# Side-chain swaps in a minibinder against a DUF4440 protein

The target is a DUF4440 domain-containing protein from Hyellaceae.

Target sequence: MKISDEDFNELKDLEEKLWKAETRFDKNWMNKVLSSDFFEIGRSGKTYTREMTICCEPSEIPADLPLSNFKVSLIREDIAQVTYISSVNYQDGLEKGLRSSLWSKQSGEWKLEFHQGTPLYSAE

Starting minibinder: NKIIKILKKISKILIKIIEILQYILKKTDDPEIKKILKKIIKDLLAILRRLFKILRKIAREFGEEDEEIAEIERAIYALYEAMYR

Predicted complex (target, then binder):
């Protein structure tokens, strides 16, 4: 199943905005983008509710953009699986993660249903 | 190994301190105090991660990596998730 260039670019733009402080900490934007049942799993193994994700303390997000290894796989015409590598430049060094997001197209708009990060540097 | 035991203890103490500061940050309304708290938390997080990298390196060299070290690592990720993403 092939994703259109338009949908690919839209999903990439939306995902990258989650890594920009001006959009990530804009509660109106986050409420528009996150589905009603959204939840996420962090690299820690903790689960975060929609409210926890939206209502976190604003901070800078020193992430490298564009996102590396950005891929989209259509599961259905209106359901996309997004995967990429995050690179965040913390004060004490670079940290990489593997990220997976599930998006659904609702009334012509993509909504984020699920996000999960895993560590790349974990001793697994 | 006494050094590994000490580094584990210091890491756990730092984790607790940062958790308390993050709680205070959520309860504080003053923007000047929030700015100071964020800087202190970020500085302590940087120290904690550097200390943990040393702990992990020494534990690997002595073949003493264990579940406690993995728990400390997960707790450090959770502290970053509370501050960033």
């Amino acid at each position: 199943m092939k994703i259109s260039d338009e949908d690919f670019n839209e999903l990439k733009d939306l995902e990258e905005k989650l890594w920009k402080a001006e959009t990530r900490f804009d509660k109106n934007w986050m409420n528009k983008v996150l589905s009603s049942d959204f939840f996420e799993i962090g690299r820690s193994g903790k689960t975060y509710t929609r409210e926890m994700t939206i209502c976190c303390e604003p901070s800078e997000i020193p992430a490298d953009l564009p996102l590396s290894n950005f891929k989209v796989s259509l599961i259905r015409e209106d359901i996309a699986q997004v995967t990429y590598i995050s690179s965040v430049n913390y004060q004490d060094g670079l940290e990489k993660g593997l990220r997976s997001s599930l998006w659904s197209k609702q009334s012509g708009e993509w909504k984020l249903e699920f996000h999960q990060g895993t560590p790349l540097y974990s001793a697994e | 190994n006494k050094i590994i035991k000490i580094l584990k203890k210091i890491s756990k103490i730092l984790i607790k301190i940062i958790e308390i500061l993050q709680y205070i940050l959520k309860k504080t309304d003053d923007p000047e105090i929030k700015k100071i708290l964020k800087k202190i938390i970020k500085d302590l997080l940087a120290i904690l991660r550097r200390l943990f990298k040393i702990l992990r390196k020494i534990a690997r060299e002595f073949g003493e990596e264990d579940e406690e070290i993995a728990e400390i690592e997960r707790a450090i990720y959770a502290l970053y998730e509370a501050m960033y993403r």

Nothing here is measured; every structure and outcome is a computed prediction.

1. Do the binder swaps E81A and R85Q do anything to binding at all? Yes, they are predicted to weaken it greatly. In the starting design, E81 on helix 3 hydrogen-bonds to the target's R43 and S44 backbone and its S44 and Y48 side chains. R85, at the binder's tail, forms a salt bridge with target E40. Both charges disappear, and the variant cannot be placed reliably on the target. Either swap could be responsible, and neither is kept.

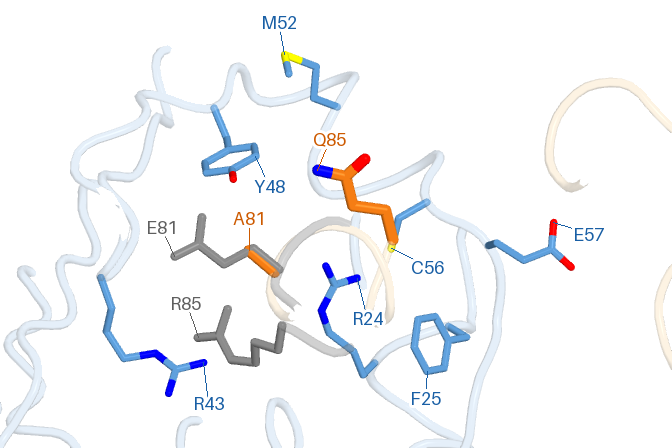
E81A and R85Q overlaid on the earlier pose, with old side chains in gray, new ones in orange, and target residues including R24, R43 and Y48 in blue. These views use one predicted model apiece and draw its polar contacts as dashes; the discussion ignores those that don't recur across predictions.

2. Weaker or stronger: the binder with L25I and E81S? Much weaker, by prediction. L25 on binder helix 1 normally rests against target E57, but this variant has no dependable bound structure in which to follow the new side chains. Serine can hydrogen-bond, yet it is shorter than glutamate and uncharged. Since both variants so far replace E81, suspicion falls on that position, although neither isolates it.

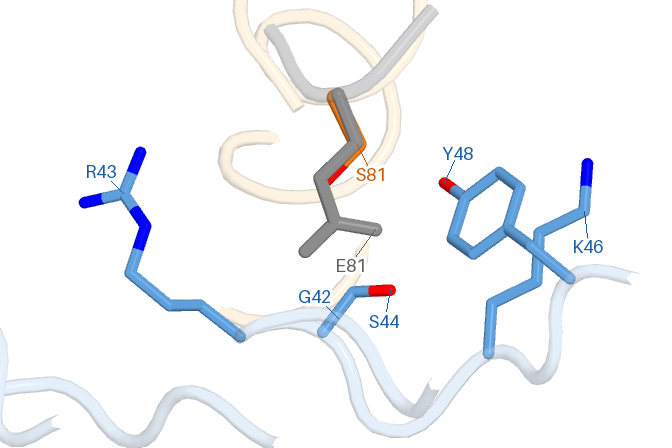
E81S beside target G42, R43, S44, K46 and Y48.

3. What's the likely effect of L25N with E81D? Likely no real change in predicted binding. The binder's N25 only grazes target E57. Its D81 gives up the hydrogen bonds to the target backbone but keeps those to the S44 and Y48 side chains. Set beside alanine and serine, this suggests that a carboxylate reaching those hydroxyls matters more than the exact length of the side chain. The starting design remains the best design so far.

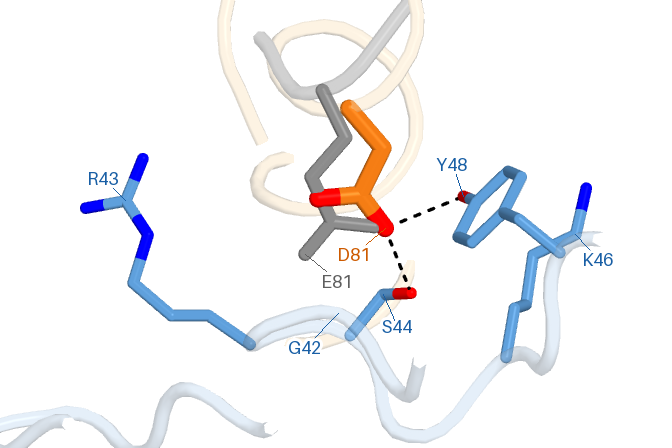
E81D with the target's G42 to S44 stretch, K46 and Y48.

4. With A46K and R60Y, would you call the result a stronger or weaker binder? Weaker, the prediction says. Both sit on binder helix 2, where position 60 has no lasting contact with the target before or after. The small A46 lies against target Q91, whereas lysine lies against D92, and the hydrogen bond from binder D43 to target Q91 disappears. The longer side chain may disturb the fit against this loop, though an indirect effect of R60Y cannot be excluded.

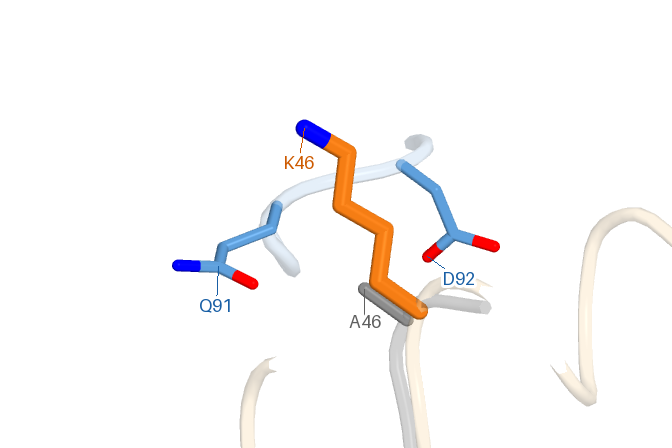
A46K next to target Q91 and D92.

5. Does pairing R49K with M83W change binding at all? Yes, it is predicted to weaken it. On binder helix 2, lysine keeps arginine's salt bridges to target D92 and E95. On helix 3, tryptophan settles against target S59, which methionine only brushes. Nothing obvious is lost, so the contacts do not explain the decline or tell us which swap causes it. Both are left behind.

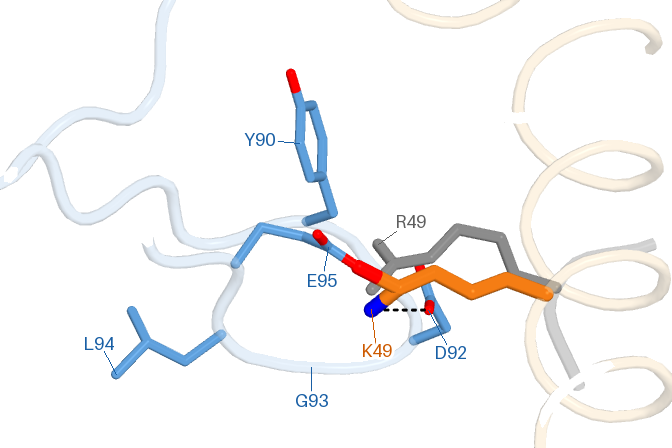
R49K near target Y90 and the stretch from D92 to E95.

6. Is the binder weaker or stronger with R56Y? Neither, as modelled. R56 on binder helix 2 makes only glancing contact with target Y121, and the tyrosine that replaces it finds no steady partner. Trading a positive charge for an aromatic ring probably matters little because this position lies at the fringe of the interface. The swap is not kept.

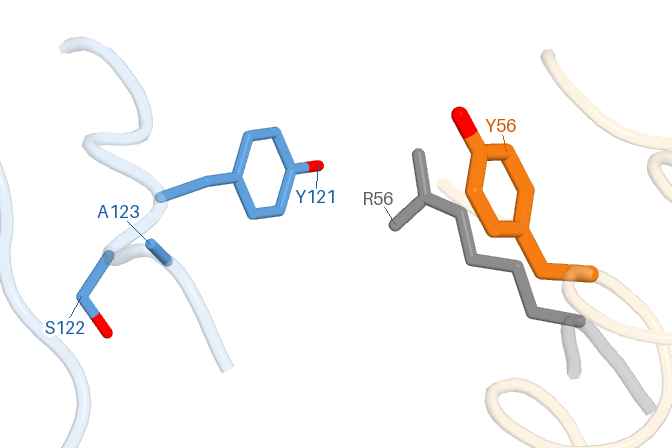
R56Y with target Y121, S122 and A123.

7. What should we expect from A78H? Predicted binding stays about the same. A78 on binder helix 3 touches target K46, and the larger histidine reaches Y48 as well. There seems to be room for a ring here, but touching more of the target does not necessarily bring a benefit. We continue from the starting design.

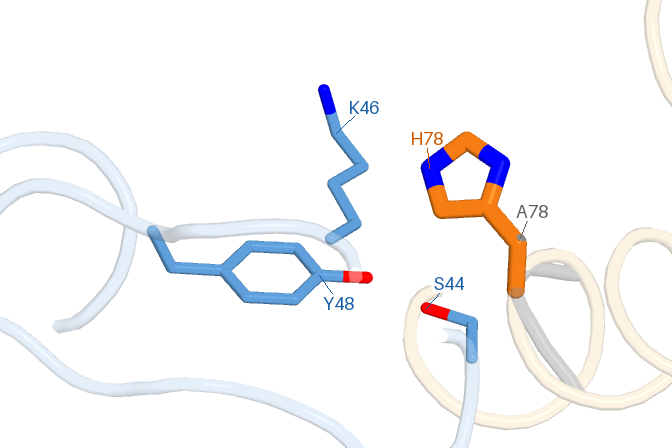
A78H beside target S44, K46 and Y48.

8. If R85W were made, would you call the binder stronger or weaker? Stronger, by prediction. At the binder's tail, arginine touches target W19 and H115 and pairs with E40, but it also sits near the target's positive R24 and R99. Tryptophan nestles against L18, W19, R24, E40 and H115 of the target, and its ring NH can still hydrogen-bond to E40. It plausibly fills this partly nonpolar site better while removing charge repulsion. This variant becomes the best design so far.

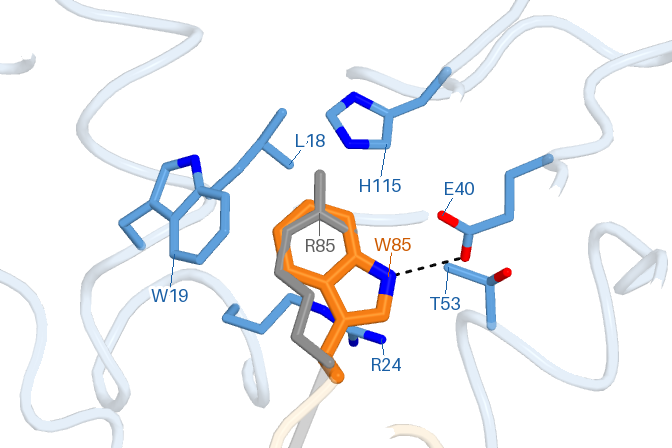
R85W among target L18, W19, R24, E40, T53 and H115.

9. With W85 in place, does E81L do anything to binding? Yes, it causes a large predicted loss. Leucine is roughly the size of glutamate, but its side chain cannot accept hydrogen bonds from the target's R43 and S44 backbone or the S44 and Y48 hydroxyls. No trustworthy bound arrangement emerges. This single swap isolates binder position 81 and supports the idea that its polar contacts anchor the complex. E81 stays.

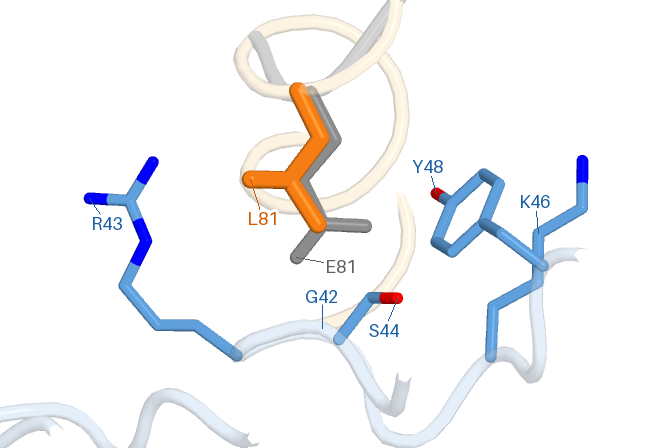
E81L superimposed on the earlier pose, near target G42, R43, S44 and Y48.

10. Weaker or stronger: the variant with K39T and A78V? Neither; its computed binding is comparable to that of the best design so far. Position 39 on binder helix 2 has no regular contact with the target as either residue. On helix 3, A78 now just skims target S44 and Y48, while valine leans on K46, and binder R74 loses its contact with target S44. These small changes may offset each other, and neither swap is carried forward.

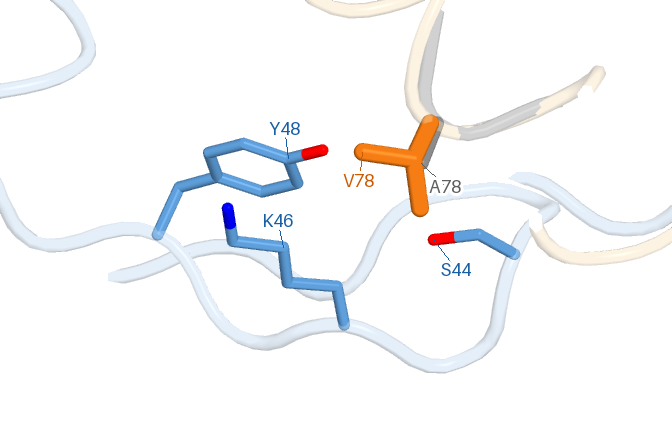
A78V with target S44, K46 and Y48.

11. What's the likely effect of I15V together with Y80K? A gain in predicted binding. Position 15 on binder helix 1 makes no steady target contact either way. On helix 3, Y80 rests on target Y90 and hydrogen-bonds to D92; lysine still rests on Y90 and forms a salt bridge with target E95, despite lying near the positive R43. Binder K53 also gains a salt bridge to target D92. Positive charge probably suits this acidic patch, although I15V may contribute through the fold. Both swaps join the best design so far.

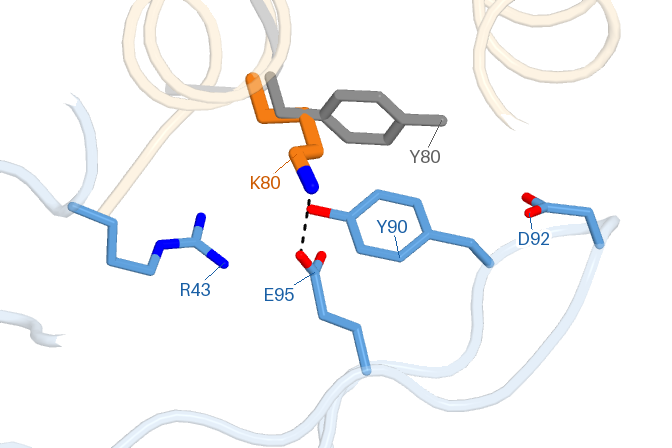
Y80K among target R43, Y90, D92 and E95.

12. Would R49H and Y77F give a stronger or weaker binder? Stronger, as computed. On binder helix 2, histidine replaces arginine's salt bridges to target D92 and E95 with hydrogen bonds. On helix 3, phenylalanine keeps tyrosine's contacts with target R43, S44 and P119, so the hydroxyl looks dispensable. Meanwhile, binder K80 adds a salt bridge to target D92, and binder K42 and R50 gain hydrogen bonds to target S59 and the Q91 backbone, respectively. The benefit may come from these neighbors settling in, but neither swap can be credited alone. Both are carried forward.

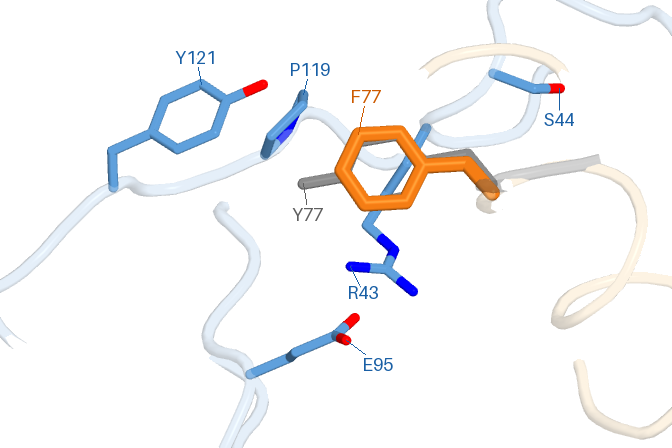
Y77F with target R43, S44, E95, P119 and Y121.

13. Do L25I and E81M make any difference to binding? Yes, predicted binding falls steeply. The complex is too uncertain to show whether binder position 25 still touches target E57. Methionine has glutamate's reach but no carboxylate to offer target S44 and Y48. Given the effect of E81L alone, position 81 is the likelier cause, and the variant is set aside.

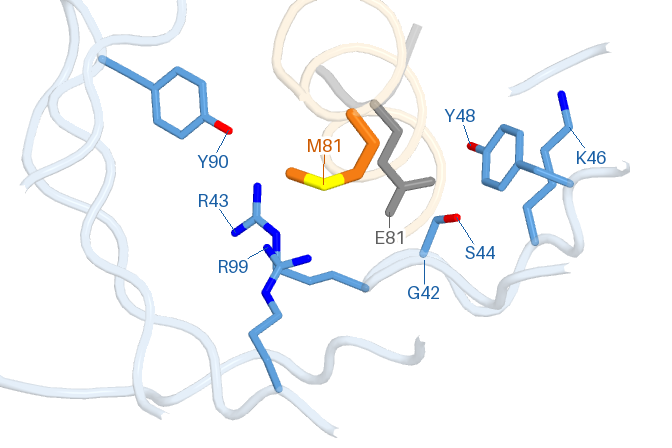
E81M overlaid on the earlier pose, with target residues including R43, S44, Y48 and R99.

14. Weaker or stronger: the binder carrying L25R and R50N? Weaker, in the prediction. R25 makes a salt bridge with target E57, but binder K38 loses its own, and neither K34 nor K38 stays snug against that glutamate. The new charge seems to compete with existing partners. On binder helix 2, N50 still touches target D92 but lacks arginine's hydrogen bond to the Q91 backbone. Either change could be costly, and neither is kept.

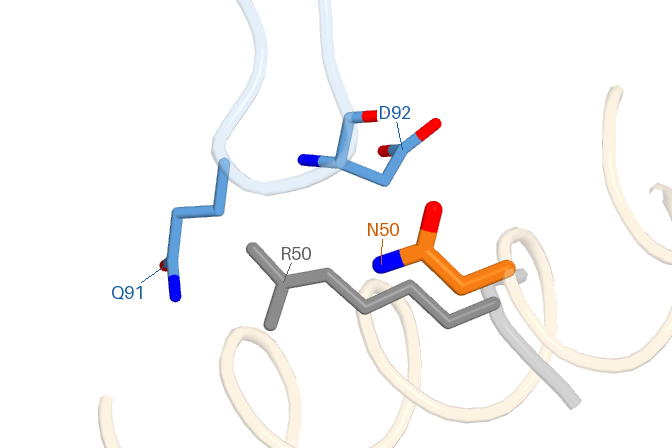
R50N beside target Q91 and D92.

15. What is F77M likely to do? It lowers predicted binding. Methionine on binder helix 3 meets the same target residues as phenylalanine, namely R43, S44 and P119, so the identity of the partners does not explain the loss. Perhaps a flat, rigid ring covers this surface better than a flexible chain does. F77 stays.

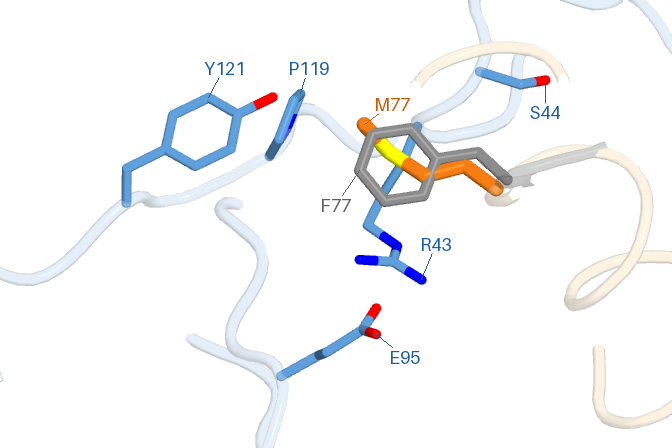
F77M near target R43, S44, E95, P119 and Y121.

16. If E73V and A78V were made, would you expect a stronger or weaker binder? Weaker, as modelled. E73 on binder helix 3 lies against target Y121 and hydrogen-bonds to it, while valine there makes no lasting contact. V78 again touches target K46, and farther away binder K42 loses its hydrogen bond to target S59. Because A78V is tolerated alongside K39T in an earlier design, E73V is the more plausible cause, though it is not tested alone. Neither swap is kept.

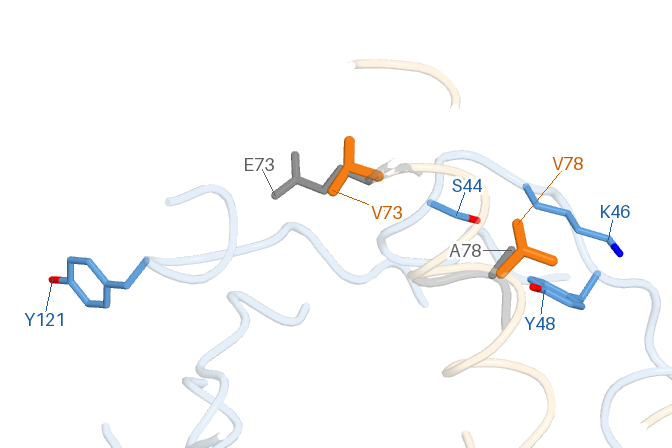
E73V and A78V with target S44, K46, Y48 and Y121.

The best design overall is variant 12, which carries I15V, R49H, Y77F, Y80K and R85W. It is predicted to bind far better than the starting design, and its interface is modelled with confidence.

Final sequence: NKIIKILKKISKILVKIIEILQYILKKTDDPEIKKILKKIIKDLLAILHRLFKILRKIAREFGEEDEEIAEIERAIFALKEAMYW

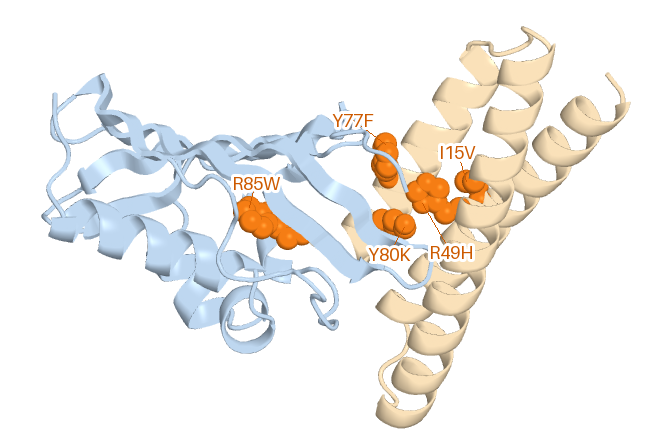
The whole final complex, with the target in pale blue, the binder in pale orange, and the side chains changed by I15V, R49H, Y77F, Y80K and R85W as orange spheres.

So what does this target want from a binder? Above all, the predictions favor a carboxylate at binder position 81, facing target S44 and Y48; glutamate also reaches the backbone there, and aspartate appears tolerated. They favor tryptophan over arginine at 85, against target L18, W19, E40 and H115, and an aromatic ring at 77, over R43, S44 and P119. For the target's acidic D92 and E95, they favor lysine at 80 and histidine at 49, although each arrives with a second swap. Supporting contacts run from binder K34 and K38 to target E57, from binder K42 to target S59, from binder D43 and R50 to target Q91, and from binder E73 to target Y121.

The predictions argue most strongly against an uncharged side chain at binder position 81, and also against methionine at 77. With less certainty, since the swaps come in pairs, they discourage arginine at 25, lysine at 46 or 49, asparagine at 50, valine at 73 and tryptophan at 83. Extra bulk at 78 or a ring at 56 brings no predicted advantage.